# A minibinder against an Activator of Hsp90 ATPase homologue 1/2-like protein

Target sequence: MSKPDYVYVTYIEATAEKLWHALTSGDFTERYWFGYRATSDWKVGSPFRLVKDGRSAVEGEVLTVEPPNRLAYSWDVVKDGAAREQTSRVTFDIEPRGRVVKLTVTHDNLGPKTLRDISGGWPMVIASLKSFLETGRELPADLPASGAREASHA

Starting binder sequence: MTEEEKKRLEKTLDYVANVYKISKEEALEIYEELKKKSGKDLSPLIYFVLNLDKVIRERRKQQ

This is the structural model for those sequences.
Amino acid sequence: MSKPDYVYVTYIEATAEKLWHALTSGDFTERYWFGYRATSDWKVGSPFRLVKDGRSAVEGEVLTVEPPNRLAYSWDVVKDGAAREQTSRVTFDIEPRGRVVKLTVTHDNLGPKTLRDISGGWPMVIASLKSFLETGRELPADLPASGAREASHA
Amino acid sequence: MTEEEKKRLEKTLDYVANVYKISKEEALEIYEELKKKSGKDLSPLIYFVLNLDKVIRERRKQQ
Repeated sequence: MSKPDYVYVTYIEATAEKLWHALTSGDFTERYWFGYRATSDWKVGSPFRLVKDGRSAVEGEVLTVEPPNRLAYSWDVVKDGAAREQTSRVTFDIEPRGRVVKLTVTHDNLGPKTLRDISGGWPMVIASLKSFLETGRELPADLPASGAREASHA
Repeated sequence: MTEEEKKRLEKTLDYVANVYKISKEEALEIYEELKKKSGKDLSPLIYFVLNLDKVIRERRKQQ
């Protein structure tokens, strides 16, 4: 197996079971993932969608479901008219470590635009997830990075 | 509680019973206990999932 294109590791004060639920519940993802609902039956072969305001931003297929330790799905960014990049893969590995869990996010088979986008995106989403599980509060939707992105377009 | 909310609760109870190895009856008891404590910022269902592990851990220490 080739090395993944992206790896992010963090530690969250939560149970593996709670983290699993937070990854697989649209009610949870809508809070910490800035309004996006992760939608799937969570069975191998089932569709995966990341949806906000009735529009899919990402579509894919569930590849691995091993609760509470491993979840994987494919990742196709939905774009208007533009050439699409290759299908990439996201894997979440959840390892209990006493009172915390180690979360490893690997994202492989990335094209260059998706790599740039998720390199900024995963740290933000995962920080929000950590905050939500530890404090009950997600990060604000109007983060400075979002404003900087808007200012940098053109 | 709306019909959609009732269905989400039922699905969540089935899930947590299976994952935490508790009966669906016990999961519902914990939900009702935590619902009384949930505030305005979090739905009772989210608050339940965020906190049920603490309640389960407490109950298991007493067994």

The target was an Activator of Hsp90 ATPase homologue 1/2-like C-terminal domain-containing protein from Hyphomicrobiales, and the binder had 63 residues. All structures and binding outcomes here are predictions, with no experimental measurements behind them.

The site was largely helical. The target offered nonpolar surface at Trp20, Phe28, Phe132 and Leu133, near His21 and the charged Glu17, Lys18, Asp27 and Arg31. From the binder's first helix, Tyr15 lay against the target's Trp20 and His21, Val19 touched Glu17, and Arg8 formed a salt bridge with Asp27. The binder's loop residue Leu42 and third-helix residues Ile46, Val49 and Leu50 covered the patch around Phe28 and Phe132, while its Asp53 paired with the target's Lys18.

Each mutant was compared with the baseline, the best design up to that point.

## Leu42→Val and Leu50→Ala

The mutant carrying Leu42→Val and Leu50→Ala came out far behind in the prediction. The binder's Leu42 had rested on the target's Phe132, and Leu50 on Phe28 and Leu133, with a backbone hydrogen bond to Lys18. The mutant could not be placed reliably on the target. Both mutations shortened nonpolar side chains and probably left the patch poorly covered, though their separate effects were unknown.

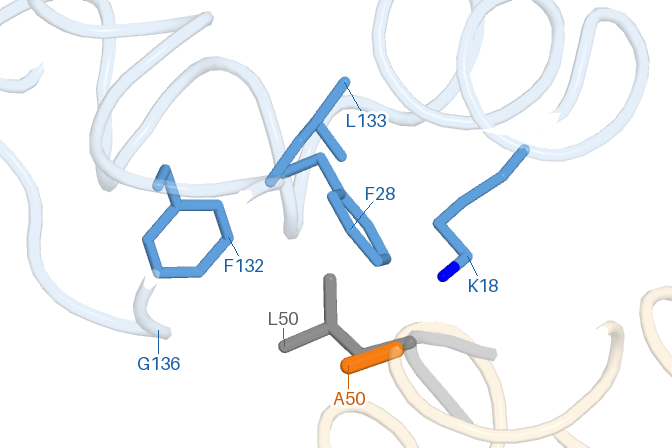
Leu50→Ala, laid onto the earlier design's pose, with the old side chain gray, the new one orange and the target's Lys18, Phe28, Phe132, Leu133 and Gly136 blue. Dashes in these pictures mark polar contacts in a single prediction; the text goes by what most predictions agree on, which may be fewer bonds.

## Val49→Phe

Val49→Phe was expected to hurt binding. The binder's valine had fitted against the target's His21 and Phe28, whereas phenylalanine yielded no dependable binding arrangement. An aromatic ring might suit such neighbors chemically, but it was plausibly too bulky for this space.

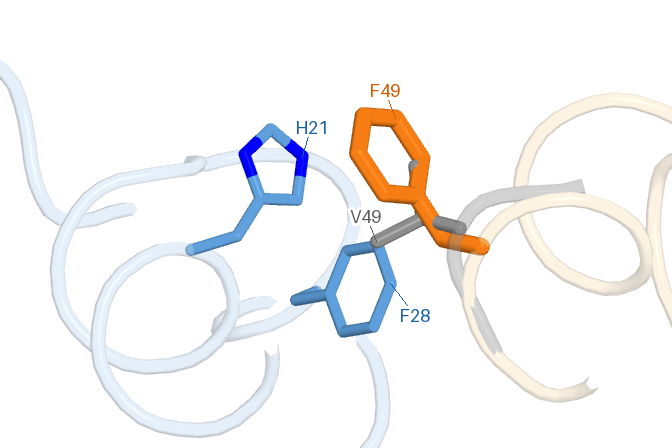
Val49→Phe beside the target's His21 and Phe28.

## Leu42→Ile and Asp53→Glu

Together, Leu42→Ile and Asp53→Glu came out behind in the prediction. The binder's original residues had met the target's Phe132 and Lys18, respectively, and the mutant's position was too uncertain to show what replaced those contacts. Isoleucine branches nearer the backbone than leucine, and glutamate holds its charge farther out than aspartate, so either could have disturbed the fit.

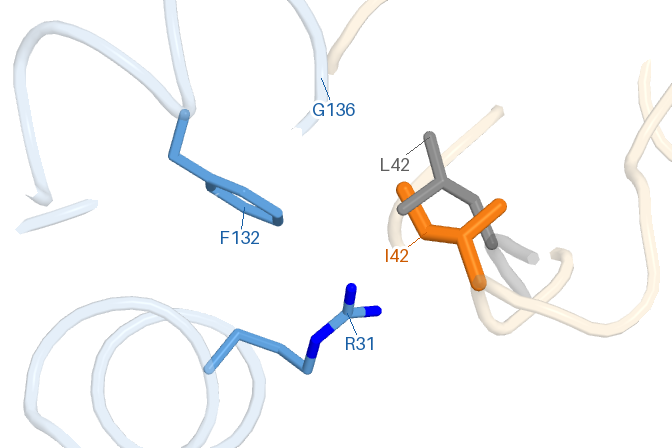
Leu42→Ile with the target's Arg31, Phe132 and Gly136.

## Ser43→Asp

The prediction put Ser43→Asp behind the baseline. This binder loop residue had made no persistent contact with the target, and the mutant had no well-defined placement, so the contacts offered no explanation.

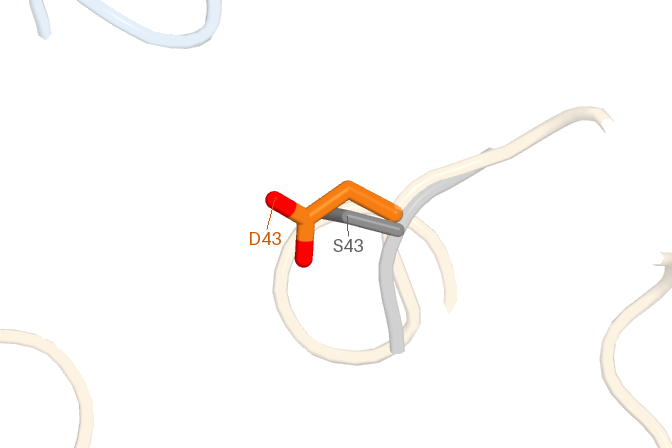
Ser43→Asp, with no target residue near enough to be drawn.

## Val19→Ile and Leu34→Glu

Val19→Ile with Leu34→Glu was expected to hurt greatly. The binder's Val19 had touched the target's Glu17, while Leu34, in the second helix, had no lasting target contact. No trustworthy complex emerged. Extra bulk at the interface or a new charge that unsettled the binder's own fold could have been responsible. The starting design remained the baseline.

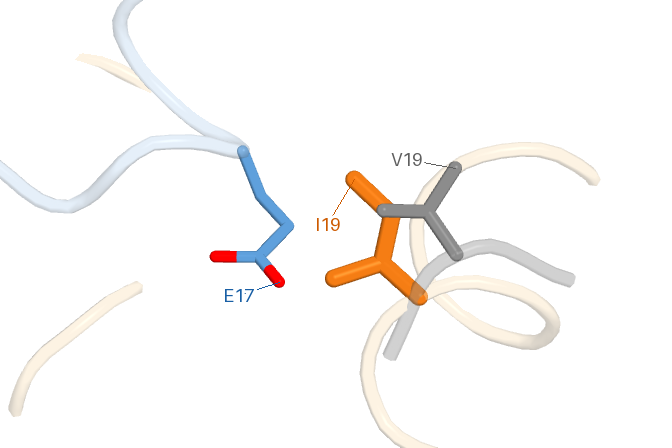
Val19→Ile, laid onto the earlier design's pose, near the target's Glu17.

## Tyr15→Gln and Asn18→Glu

With Tyr15→Gln and Asn18→Glu, the mutant came out ahead in the prediction and became the baseline. The binder's Tyr15 had leaned on the target's Trp20 and His21, but glutamine only grazed His21. Binder position 18 made no regular target contact in either form.

Elsewhere, the binder's Tyr20 gained a hydrogen bond to the backbone of the target's Lys18, and its Asp53 gained one to Thr15. Removing the large ring may have let the helices settle more favorably, although a contribution from Glu18 could not be excluded.

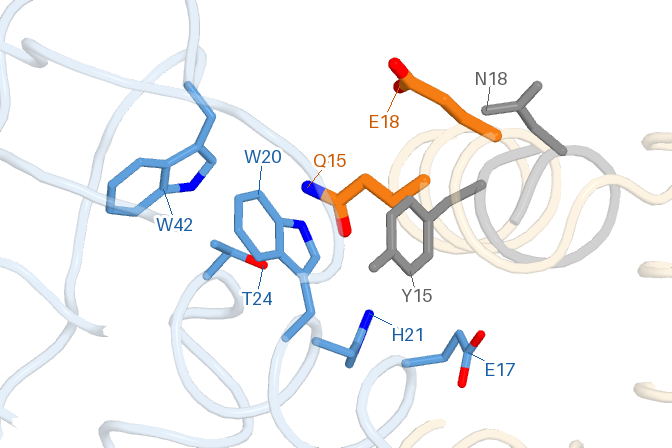
Tyr15→Gln and Asn18→Glu with the target's Glu17, Trp20, His21, Thr24 and Trp42.

## Arg8→Lys, Thr12→Asn and Tyr20→Asn

The combination of Arg8→Lys, Thr12→Asn and Tyr20→Asn was expected to help, and all three were carried forward. The binder's Lys8 kept the salt bridge to the target's Asp27 and, like arginine, sat near the similarly charged Arg37. Asn12 lost threonine's faint contact with the target's His21. Asn20 still lay against Glu17, but donated or accepted a hydrogen bond at His21 in place of tyrosine's bond to the Lys18 backbone.

The binder's Val16 and Val19 also closed onto His21, while its Asp53 lost the bond to Thr15. A snugger fit around the histidine may have explained the gain, which could not be assigned to any one mutation.

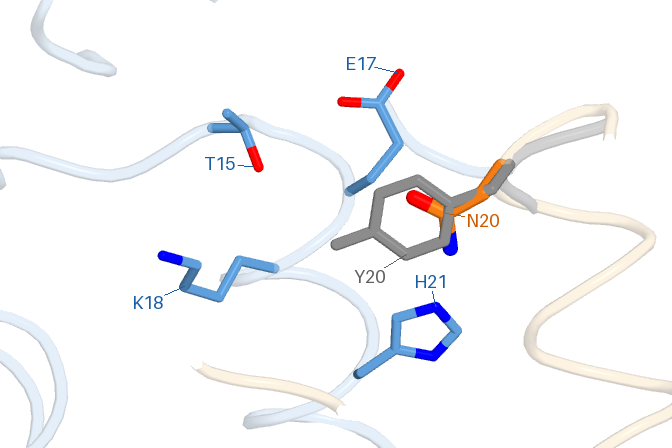
Tyr20→Asn with the target's Thr15, Glu17, Lys18 and His21.

## Lys8→Arg and Arg57→Glu

Lys8→Arg paired with Arg57→Glu fell far behind in the prediction. The binder's restored arginine failed to bridge to the target's Asp27 yet stayed near Arg37, apparently keeping the repulsion without the attraction. Binder position 57 had no sustained target contact before or after, though its charge reversal might have acted indirectly.

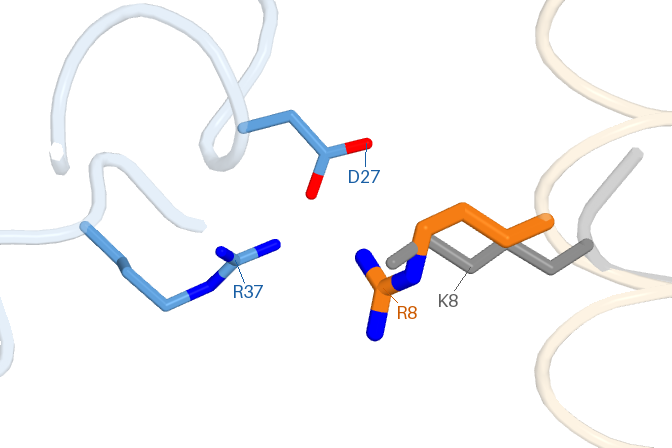
Lys8→Arg with the target's Asp27 and Arg37.

## Leu50→Met

On its own, Leu50→Met came out ahead in the prediction, and it joined the baseline. The binder's methionine kept the backbone hydrogen bond to the target's Lys18 and the contacts with Phe28 and Leu133, but no longer pressed against Lys18 as leucine had. The contacts alone did not account for the gain. A flexible, unbranched side chain may simply have conformed better to the nonpolar surface.

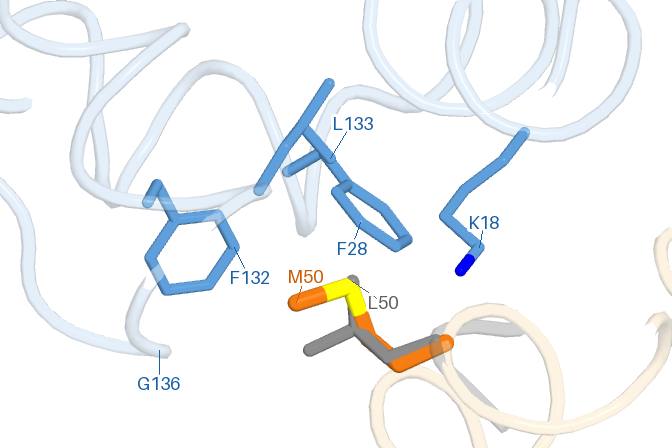
Leu50→Met with the target's Lys18, Phe28, Phe132, Leu133 and Gly136.

## Val19→Ile

Tested alone, Val19→Ile was expected to hurt. The binder's valine had nestled among the target's Glu17, Trp20, His21 and Pro67, and isoleucine retained all but His21. The hydrogen bond from the binder's Asn20 to His21 disappeared, as did the salt bridge from its Lys11 to the target's Asp41. The added carbon probably nudged the first helix out of its preferred position.

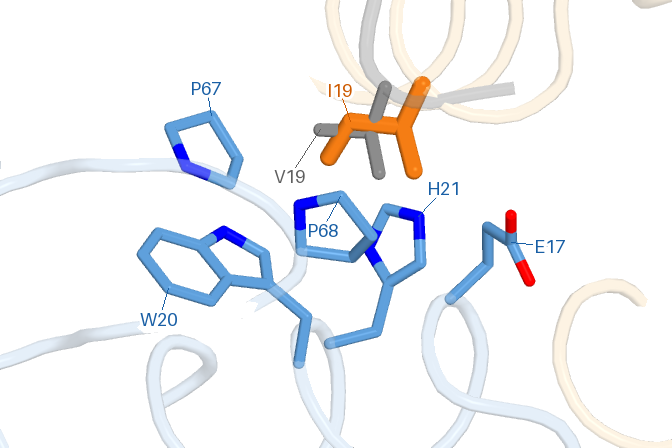
Val19→Ile with the target's Glu17, Trp20, His21, Pro67 and Pro68.

## Lys8→Arg and Val19→Ile

Combining Lys8→Arg with Val19→Ile left the mutant far behind in the prediction. The binder's Arg8 did not engage the target, forfeiting lysine's bridge to Asp27. Ile19 kept valine's contacts and also reached the target's Pro68, but the binder's Asn20 again lost its bond to His21. The setback exceeded that of Val19→Ile alone, suggesting that arginine was a liability in this setting.

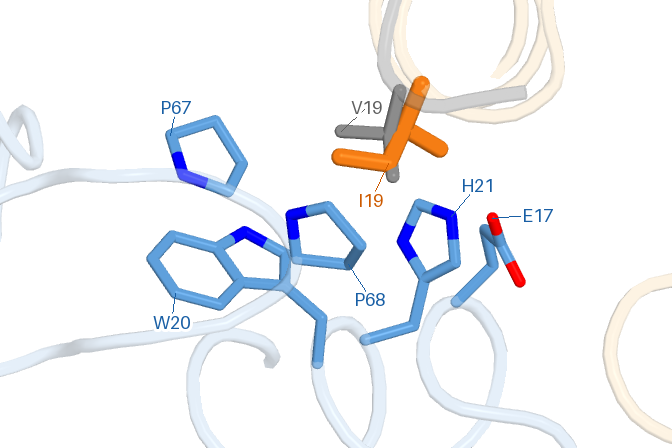
Val19→Ile in the double mutant, with the target's Glu17, Trp20, His21, Pro67 and Pro68.

## Lys11→Glu, Asn12→Gln and Lys40→Gly

Lys11→Glu, Asn12→Gln and Lys40→Gly left the prediction essentially level, and none was kept. The binder's Glu11 gave up lysine's salt bridge to the target's Asp41, Gln12 newly brushed His21 and Ser25, and binder position 40 stayed out of steady contact. Meanwhile, the binder's own Asp41 gained a salt bridge to the target's Arg31, perhaps offsetting the loss.

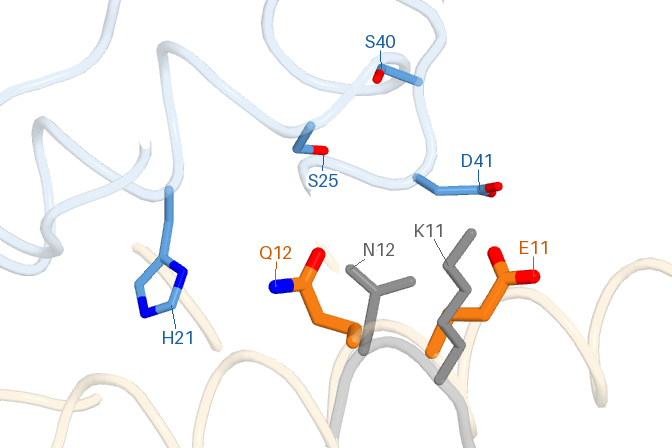
Lys11→Glu and Asn12→Gln with the target's His21, Ser25, Ser40 and Asp41.

## Lys8→Ile and Leu42→Ile

The pair Lys8→Ile and Leu42→Ile was expected to hurt. Lacking a charge, the binder's Ile8 could not replace the bridge to the target's Asp27, and Ile42 left Phe132 and merely skimmed Arg31. The binder's Asp53 also lost contact with Thr15. A new hydrogen bond from its Ser43 to Asp27 and a contact from its Val49 to Lys18 apparently did not compensate.

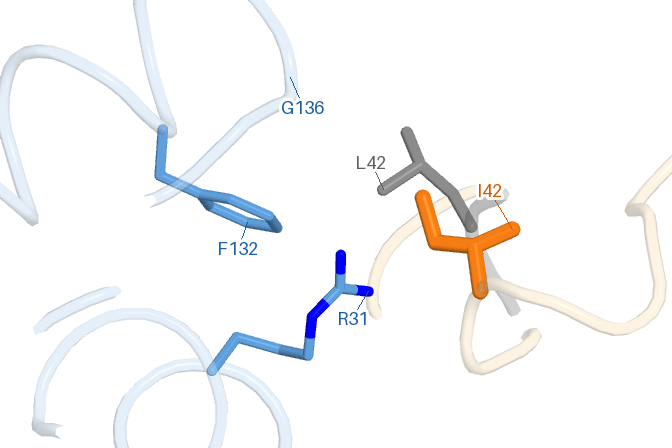
Leu42→Ile with the target's Arg31, Phe132 and Gly136.

## Lys8→Arg and Asn20→Tyr

Lys8→Arg and Asn20→Tyr, both returns to starting residues, came out ahead in the prediction and formed the new baseline. The binder's Arg8 now lay along the target's Asp27 and bridged to Glu30 as well, though Arg37 remained close. Tyr20 kept the Glu17 contact and exchanged the His21 hydrogen bond for one to the Lys18 backbone.

The binder's Asn12 took up contact and hydrogen bonding with His21, and its Lys11 switched from the target's Asp41 to the backbone of Ser40. The binder's Val19 left His21, and its Asp41 lost a backbone bond to Arg31. Since Arg8 had missed Asp27 in both mutants that combined it with Asn20, Tyr20 may have helped position the helix so that arginine could reach the acidic residues.

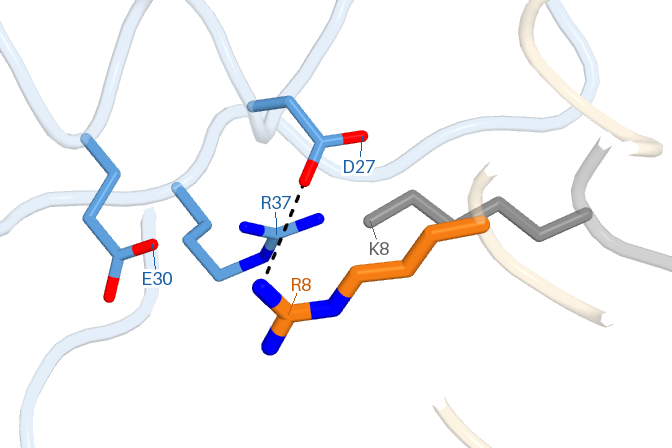
Lys8→Arg with the target's Asp27, Glu30 and Arg37.

## Val19→Leu, Leu45→Ala and Asp53→Glu

The prediction placed Val19→Leu, Leu45→Ala and Asp53→Glu behind the baseline. The binder's Leu19 traded the target's Pro68 for His21, Ala45 kept little of leucine's contact with Asp27, and Glu53 reproduced aspartate's interactions. The binder's Arg8 lost its Glu30 bridge and its close fit along Asp27, and Asn12 eased off His21.

New contacts from the binder's Gln15, Asp41 and Ile46 to the target's His21, Arg31 and Asp27, respectively, seemed insufficient. A shifted first helix was a plausible cause, but no single mutation could be blamed.

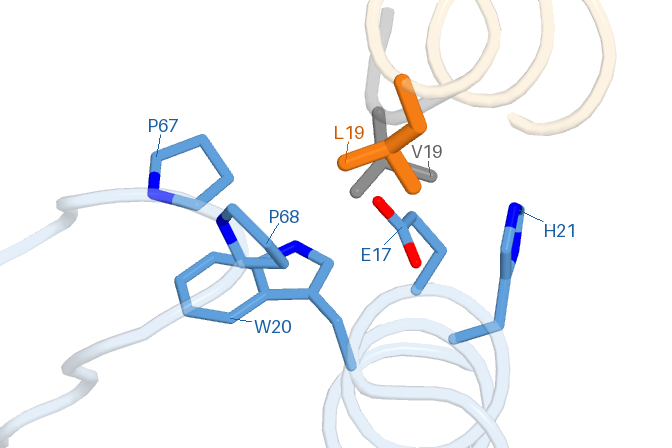
Val19→Leu with the target's Glu17, Trp20, His21, Pro67 and Pro68.

## Asp53→Asn

Asp53→Asn was expected to hurt severely. Despite the nearby negative charge of the target's Glu17, the binder's aspartate had formed a salt bridge with Lys18 and a hydrogen bond with Thr15. Asparagine, similar in size but neutral, made only glancing contact with Thr15. The binder also lost its Arg8 bridge to Glu30, Val19 contact with Pro68 and Tyr20 bond to the Lys18 backbone. The charge thus appeared to anchor more than its immediate surroundings.

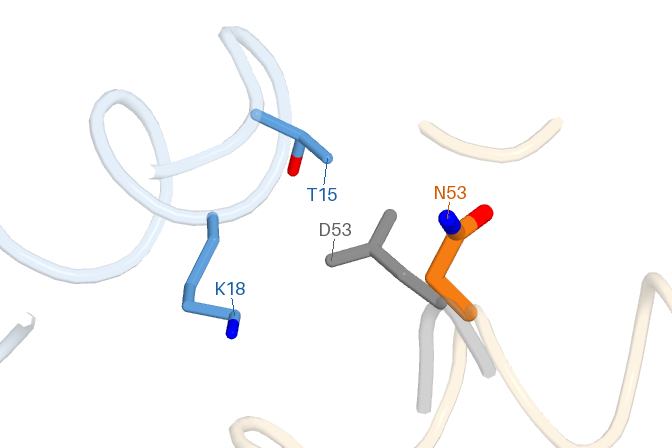
Asp53→Asn with the target's Thr15 and Lys18.

## The resulting design

Best binder sequence: MTEEEKKRLEKNLDQVAEVYKISKEEALEIYEELKKKSGKDLSPLIYFVMNLDKVIRERRKQQ

The best design was the baseline established by Lys8→Arg and Asn20→Tyr. It differed from the start by Thr12→Asn, Tyr15→Gln, Asn18→Glu and Leu50→Met, and came out far ahead of it in the prediction, with a confidently modelled interface.

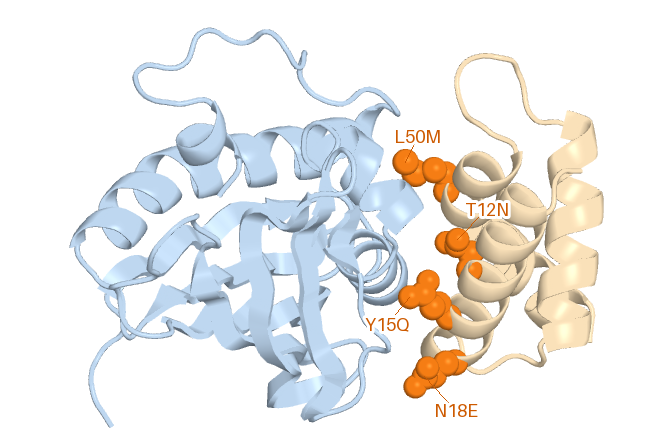
The whole final complex, with the target pale blue, the binder pale orange and side chains that differ from the start as orange spheres.

## What the predictions favored against this target

The predictions favored close-fitting nonpolar side chains over the target's Phe28, Phe132 and Leu133, supplied by the binder's Leu42, Ile46, Val49 and Met50. Methionine was preferred to leucine at 50, and valine to phenylalanine at 49. Every mutant that replaced Leu42 with a β-branched residue fell behind, although each carried another mutation.

Along the binder's first helix, the favored design set polar Asn12 and Gln15 against the target's His21, Ser25, Asp27 and Thr24, with Val16 on His21 and compact Val19 beside Glu17 and Trp20. No mutant with a larger residue at 19 came out ahead.

Charges flanked these contacts. The binder's Asp53 paired with the target's Lys18, and a basic residue at binder position 8 paired with Asp27, arginine doing so only when Tyr20 was present. The predictions argued against neutralizing Asp53, adding bulk at 19 or 49, introducing aspartate at 43, and assuming that a substitution would behave alike in every background.